Side-chain swaps in a nanobody designed against a Leifsonia sigma factor domain protein

The target is an RNA polymerase sigma factor 70 region 4 type 2 domain-containing protein from unclassified Leifsonia.

Target sequence: MDTVDKLTVRKAFATLPDRWRTVLWYSEVEGMGATEIAGKLDITPAAAAMLTYRARQGLRRAWHAAASD

Starting nanobody, numbered sequentially along the chain: QVQLQESGGGVVGPGGSLRLACAFSGRTASRYDVAWFRQTPGEERDFVAAIFAWNGNTSYGDFVEGRFTITRDNAKNTVNLQMNFLKPEDTADYYCAAYPEDYDSDDYAYWGQGTQVTVSS

Computed backbone of the complex, before any changes:
């Protein structure tokens, strides 16, 4: 049963900055690539790619912290 | 303030290797997410590689797969890009960028001046 894991992911996501939560929603839920995200945020595709990578690392860091509780 | 200086660019034949360095001054490199980008004239900047402060994990652009390696050298306070099996299409200006750890720093990074890599026969 993965109920605890789902709660931990929700806790971790809630701790992220709005901009990181937004880009993760676009990339992971809506399946957007860097070019599409760039258009949504009015930034370059390279900036969108790095923002997405940083947001993913941020979620992993927050997940690790929440899982250790 | 952090200042970044790239070095290690030059001219090399196809299949050759170069090692780029991004030297930090004023701050410790290990406290930043650091990325390499490249740009050819008339084109947008491409993402090459990144190393993340939190866990040392790395990410690479799809065109890199297996040929380049990003590493951090804490003793020299540099972030390095080892580039192997270079192709003419790798010819570009290469830039390093450092992103502060704060969560809202996506709007600014500190940039170096760039170093030119030329791969020619």

All structures and effects on binding described here are computed, and none has been measured.

Trial 1. The starting binder receives A35R, S59G and Y103S. Its Ala35 (CDR1) rests on target Met50, Ser59 (CDR2) on target Tyr53, and Tyr103 (CDR3) on target Pro17 and Trp20. The predicted effect is strongly negative, so the starting design remains the parent, the best design so far. No reliable pose emerges. Arginine may crowd Met50, but the three swaps cannot be judged separately.

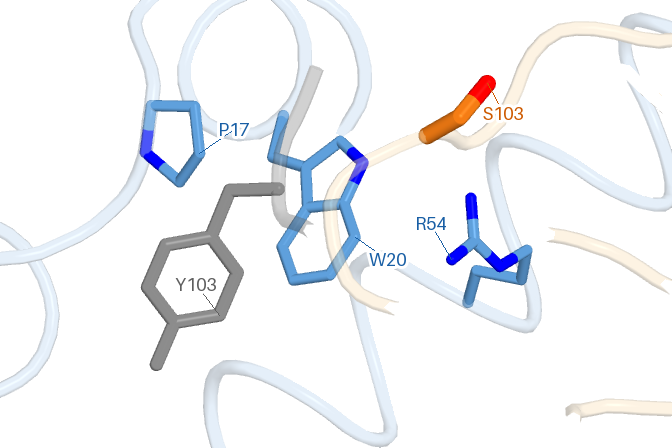
Y103S, overlaid on the parent's pose, with the old side chain gray, the new one orange, and target Pro17, Trp20 and Arg54 blue. Each close-up shows one of several predicted models, with close polar atoms joined by dashes; the text counts only contacts that most of the models share.

Trial 2. D106A removes a CDR3 carboxylate from a residue that forms a salt bridge with target Arg19 and lies against both it and Leu51. The predicted effect is neutral, and the parent is kept. Binder Ala106 retains only the Leu51 contact. The bridge seems dispensable, perhaps because binder Asp107 also pairs with Arg19.

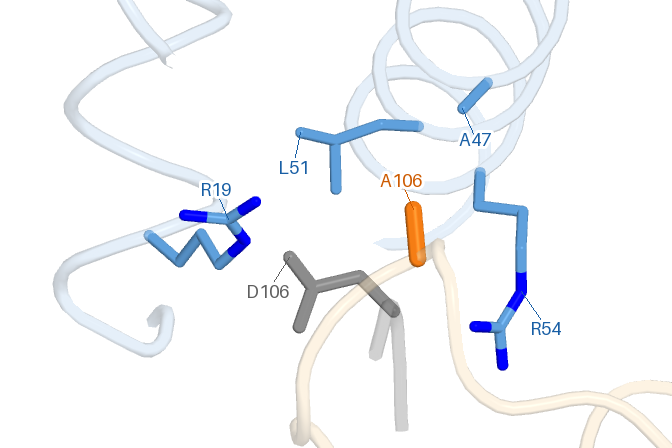
D106A beside target Arg19, Ala47, Leu51 and Arg54.

Trial 3. N55S shortens a CDR2 side chain that hydrogen-bonds to target Gln57. The swap has a positive predicted effect, and this variant becomes the parent. Binder Ser55 keeps the hydrogen bond, while binder Phe52 gains contact with target Met50. A smaller polar group may let the loop settle more closely while still satisfying Gln57.

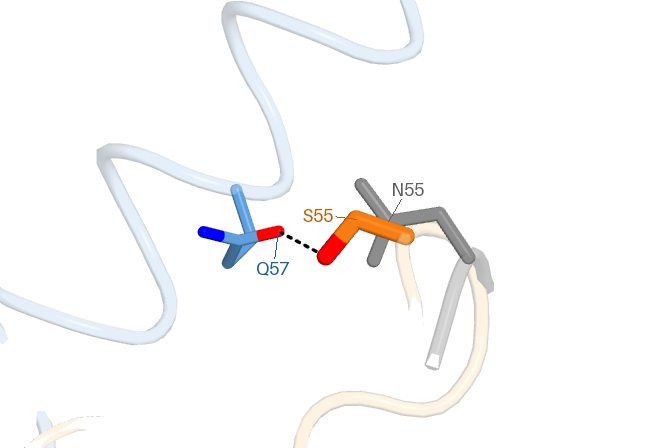
N55S beside target Gln57.

Trial 4. W54I replaces the CDR2 tryptophan that lies against target Arg60, Arg61 and His64. Its predicted effect is strongly negative, and the parent stands. The variant cannot be placed on the target with confidence. A broad indole ring suits arginine and histidine side chains, and isoleucine probably cannot cover the same stretch of helix.

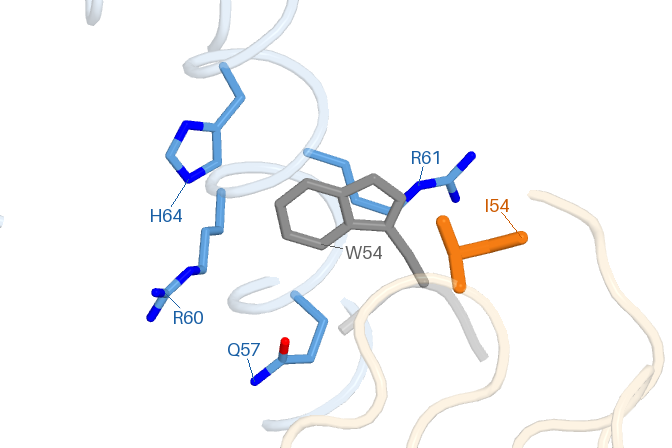
W54I with target Gln57, Arg60, Arg61 and His64.

Trial 5. A35M, Y99F and D106P are made together. Binder Ala35 touches target Met50, Tyr99 in CDR3 touches target Met50 and Arg54, and Asp106 pairs with target Arg19. The combination is dropped, with a strongly negative predicted effect. There is no dependable pose to inspect. Added bulk at 35, a lost hydroxyl at 99 or a constrained backbone at 106 could each contribute.

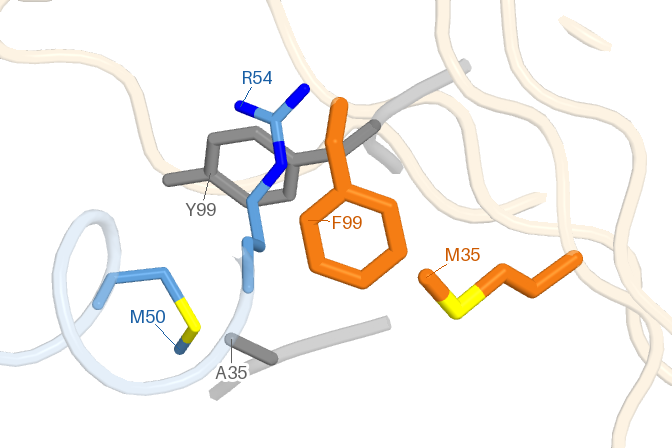
Y99F and A35M near target Met50 and Arg54.

Trial 6. The swaps are S59G, E101L and D106Y. In the parent, Ser59 meets target Tyr53, while CDR3 residues Glu101 and Asp106 form salt bridges with target Arg61 and Arg19, respectively. The predicted effect is negative, leaving the parent in place. Gly59, Leu101 and Tyr106 only graze target Tyr53, Arg54 and Arg19, in that order. Binder Phe47 gains target Ala49, but binder Asp33 loses its packing against Arg54. Removing two acids probably suits this arginine-rich surface poorly, although Asp106 was expendable in trial 2.

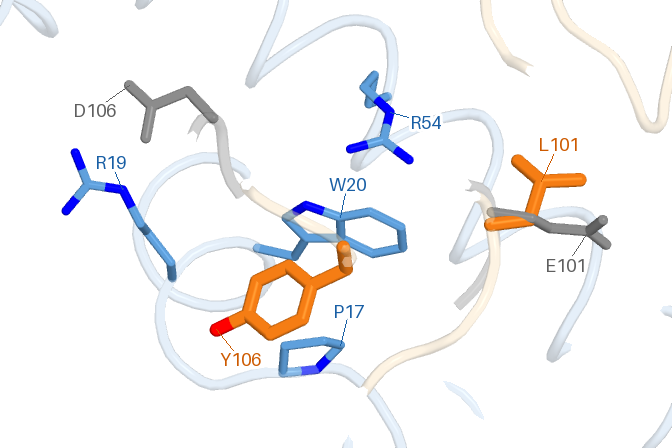
D106Y and E101L near target Pro17, Arg19, Trp20 and Arg54, with the parent overlaid on the new pose.

Trial 7. Y32F in CDR1 accompanies D102E and S105G in CDR3. Binder Tyr32 and Ser105 have no lasting target contact, and Asp102 only brushes target Arg61. Together the swaps have a positive predicted effect, and all three pass into the new parent. Phe32 and Glu102 make no consistent contact, while Gly105 lightly touches target Pro17, Arg19 and Trp20. Nearby, binder Asp104 gains packing against target Trp20 and a salt bridge to target Arg54, and the backbone hydrogen bond to Arg54 moves from binder Pro100 to Asp106. Glycine's flexibility may allow this rearrangement, but no swap is tested alone.

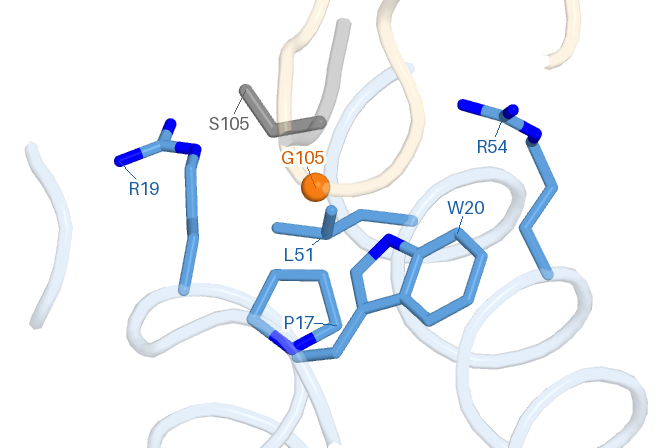
S105G with target Pro17, Arg19, Trp20, Leu51 and Arg54.

Trial 8. The binder takes D33W, S55I and N57Q. Its Asp33 (CDR1) lies against target Arg54 in a salt bridge, its Ser55 hydrogen-bonds to target Gln57, and its Asn57 (CDR2) skims target Gln57 and Arg60. The predicted effect is strongly negative, and the parent is retained. The binding mode becomes uncertain. Replacing two polar partners with larger hydrophobic groups is a plausible cause.

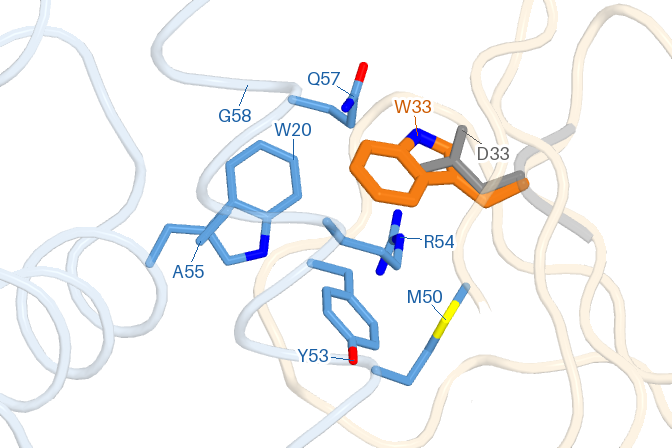
D33W, overlaid on the parent's pose, among target residues including Trp20, Met50, Tyr53 and Arg54.

Trial 9. D33E, S59I and D107P alter the binder's salt bridge partner for target Arg54, a contact with target Tyr53, and the CDR3 salt bridge partner for target Arg19, respectively. A strongly negative predicted effect rules out the set. No trustworthy pose results. Proline removes a charge and restricts the loop, while the other swaps add bulk, and any of these might be responsible.

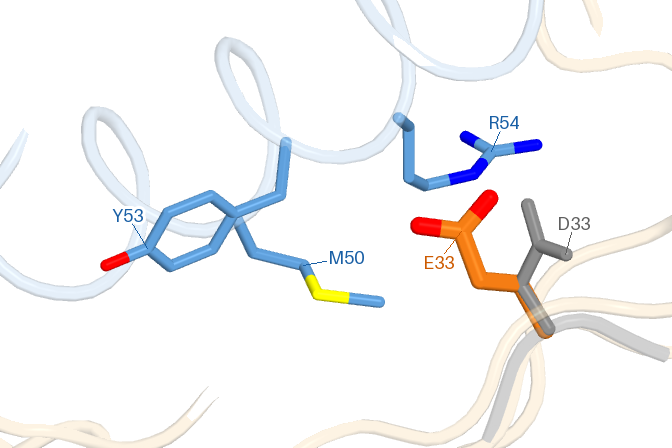
D33E, overlaid on the parent's pose, with target Met50, Tyr53 and Arg54.

Trial 10. F52L changes the CDR2 residue that contacts target Met50, Tyr53, Arg54 and Gln57. Here the predicted effect is strongly negative, and the parent keeps Phe52. Leucine reaches only Tyr53 and Gln57. Binder Phe37, Phe47 and Asp104 also lose their respective contacts with target Met50, Tyr53 and Trp20. Binder Ala50 gains Tyr53, and backbone hydrogen bonds join binder Thr58 to Tyr53 and Pro100 to Arg54, without compensating. The aromatic ring appears to seat the wider interface.

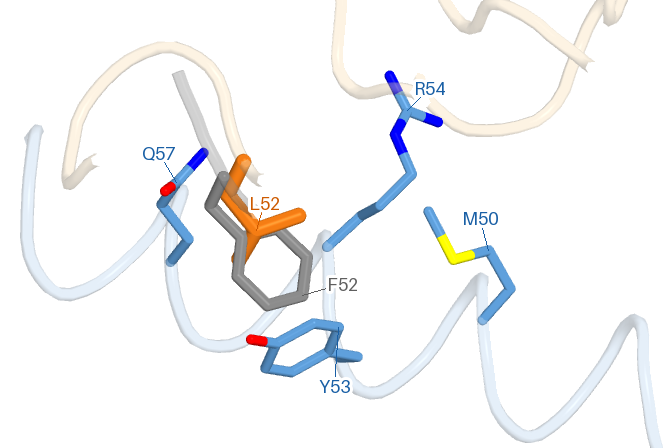
F52L with target Met50, Tyr53, Arg54 and Gln57.

Trial 11. W54I is combined with S55D and G105I. Binder Trp54 covers target Arg60, Arg61 and His64, Ser55 bonds to target Gln57, and Gly105 grazes target Pro17, Arg19 and Trp20. The parent stays, as the predicted effect is strongly negative. The variant has no well-defined placement. W54I alone is enough for such a loss in trial 4, so little can be inferred about its companions.

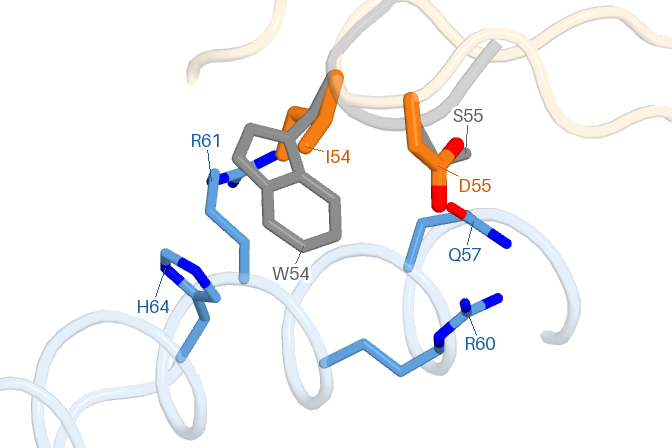
W54I and S55D, overlaid on the parent's pose, with target Gln57, Arg60, Arg61 and His64.

Trial 12. A35K, S55F and Y99R replace binder residues that touch target Met50, hydrogen-bond to target Gln57, and lie across target Met50 and Arg54, respectively. Their joint predicted effect is strongly negative, and none is kept. The complex cannot be modelled reliably. New positive charges near hydrophobic Met50 and basic Arg54 are likely unfavorable, and a phenylalanine side chain cannot supply serine's hydrogen bond.

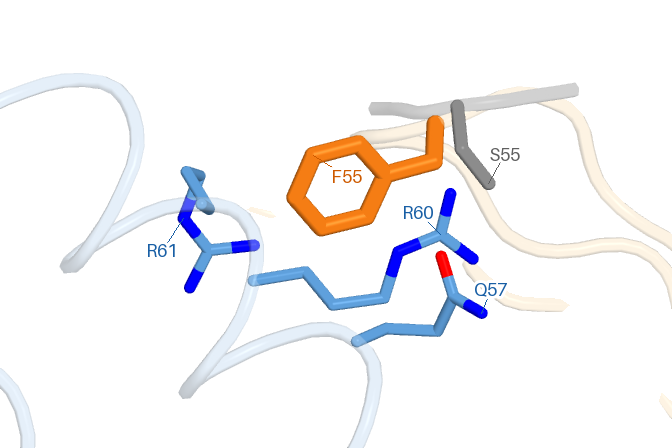
S55F, overlaid on the parent's pose, with target Gln57, Arg60 and Arg61.

Trial 13. A35Y puts an aromatic ring where the binder's methyl group meets target Met50. The predicted effect is strongly negative, so Ala35 stays. Tyr35 contacts target Met50 and Tyr53, and new polar links join binder Ser59 to Tyr53, Gly105 to target Arg54, and Asp106 to target Arg19. However, binder Asp33 loses both its packing and its salt bridge with Arg54, and binder Phe47 leaves target Ala46. Bulk here seems to displace contacts worth more than those it adds, consistent with trials 1, 5 and 12.

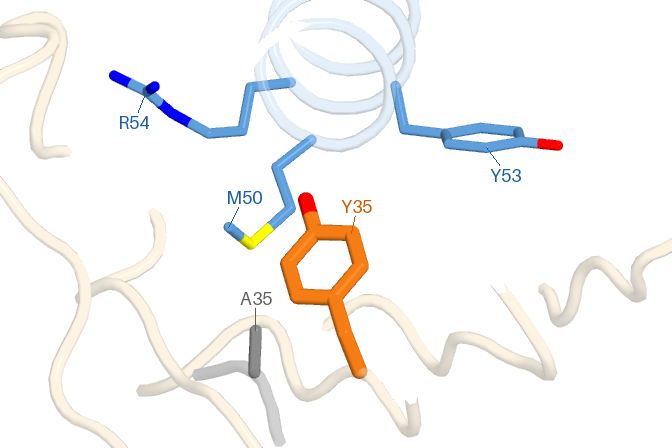
A35Y beside target Met50, Tyr53 and Arg54.

Trial 14. D33E, now alone, adds one methylene to the binder acid that lies against and pairs with target Arg54. The swap gives a strongly negative predicted effect and is discarded. No credible pose is available to explain it. Since the charge is preserved, the site probably depends on aspartate's shorter reach, and this swap could by itself account for trial 9.

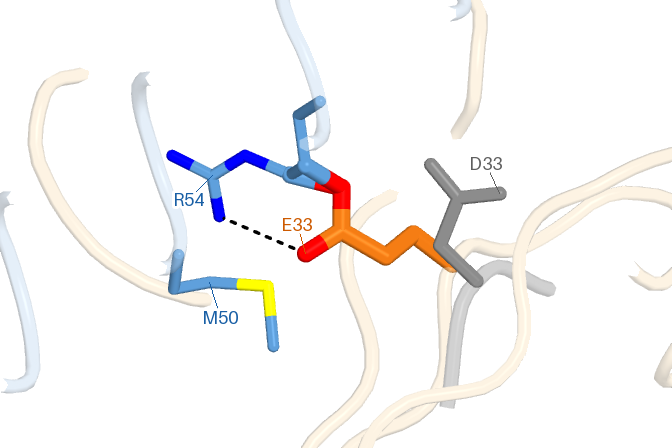
D33E beside target Met50 and Arg54.

Trial 15. V34N joins W54I and G105I. Binder Val34 (CDR1) has no persistent target contact, Trp54 rests on target Arg60, Arg61 and His64, and Gly105 skims target Pro17, Arg19 and Trp20. With a strongly negative predicted effect, the variant does not replace the parent. Its placement is unresolved. Losing Trp54 is again a sufficient explanation, leaving the other swaps' effects unknown.

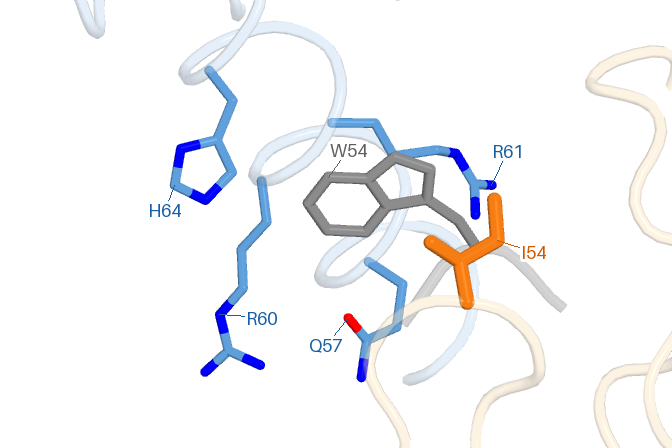
W54I near target Gln57, Arg60, Arg61 and His64.

Trial 16. D104N neutralizes the CDR3 residue that sits against target Trp20 and forms salt bridges with target Arg54 and Arg61. The predicted effect is negative, and the parent is unchanged. Asn104 merely brushes target Pro17. The backbone hydrogen bond to Arg54 returns from binder Asp106 to Pro100, and binder Glu101 gains one to Arg61. Asparagine is close to aspartate in size, so the charge probably holds this loop arrangement.

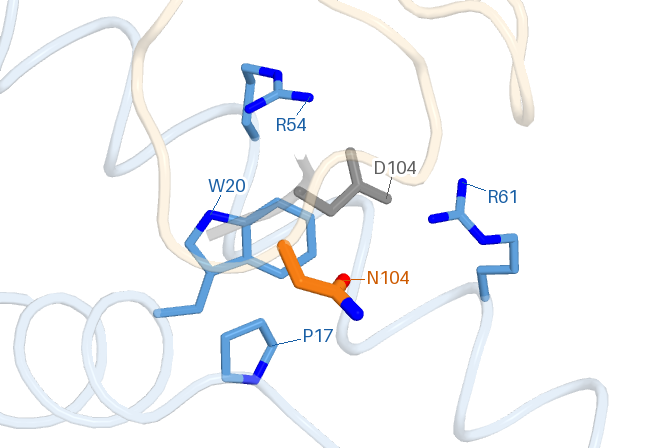
D104N with target Pro17, Trp20, Arg54 and Arg61.

The best design is the parent from trial 7, carrying Y32F, N55S, D102E and S105G. Relative to the start, the predicted effect is strongly positive, and the interface is modelled with confidence.

Final sequence: QVQLQESGGGVVGPGGSLRLACAFSGRTASRFDVAWFRQTPGEERDFVAAIFAWSGNTSYGDFVEGRFTITRDNAKNTVNLQMNFLKPEDTADYYCAAYPEEYDGDDYAYWGQGTQVTVSS

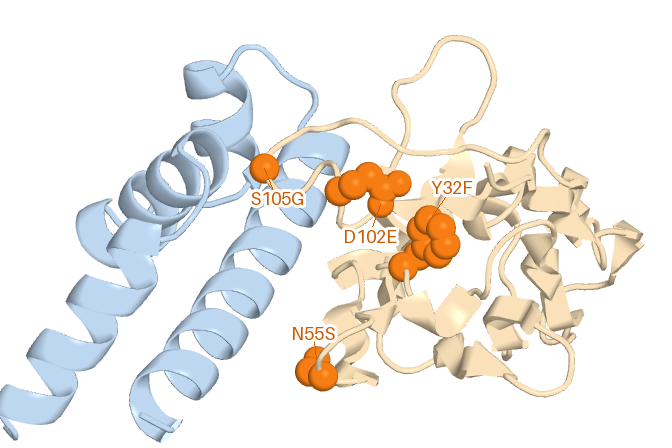
The final complex, with the target pale blue, the binder pale orange and side chains that differ from the start as orange spheres.

The predictions favor a binder that lays aromatic side chains along the target helix from Met50 to His64 and meets the target's arginines with well-placed acids. Single swaps support Phe52 against target Met50, Tyr53, Arg54 and Gln57, and Trp54 across target Arg60, Arg61 and His64. They also support aspartate at binder position 33 for Arg54, a negative charge at 104 for Arg54 and Arg61, a small residue at 35 beside Met50, and a short polar one at 55 for Gln57.

Binder Phe37, Phe47, Ala50, Ser59 and Tyr99 complete the packing, and Asp107 pairs with target Arg19, although none is tested alone. Gly105 is favored only as part of a combination, and position 106 tolerates alanine in the starting design. The predictions disfavor aliphatic replacements at 52 or 54, bulk at 35, a longer acid at 33 and loss of charge at 104, even where such swaps create new contacts elsewhere.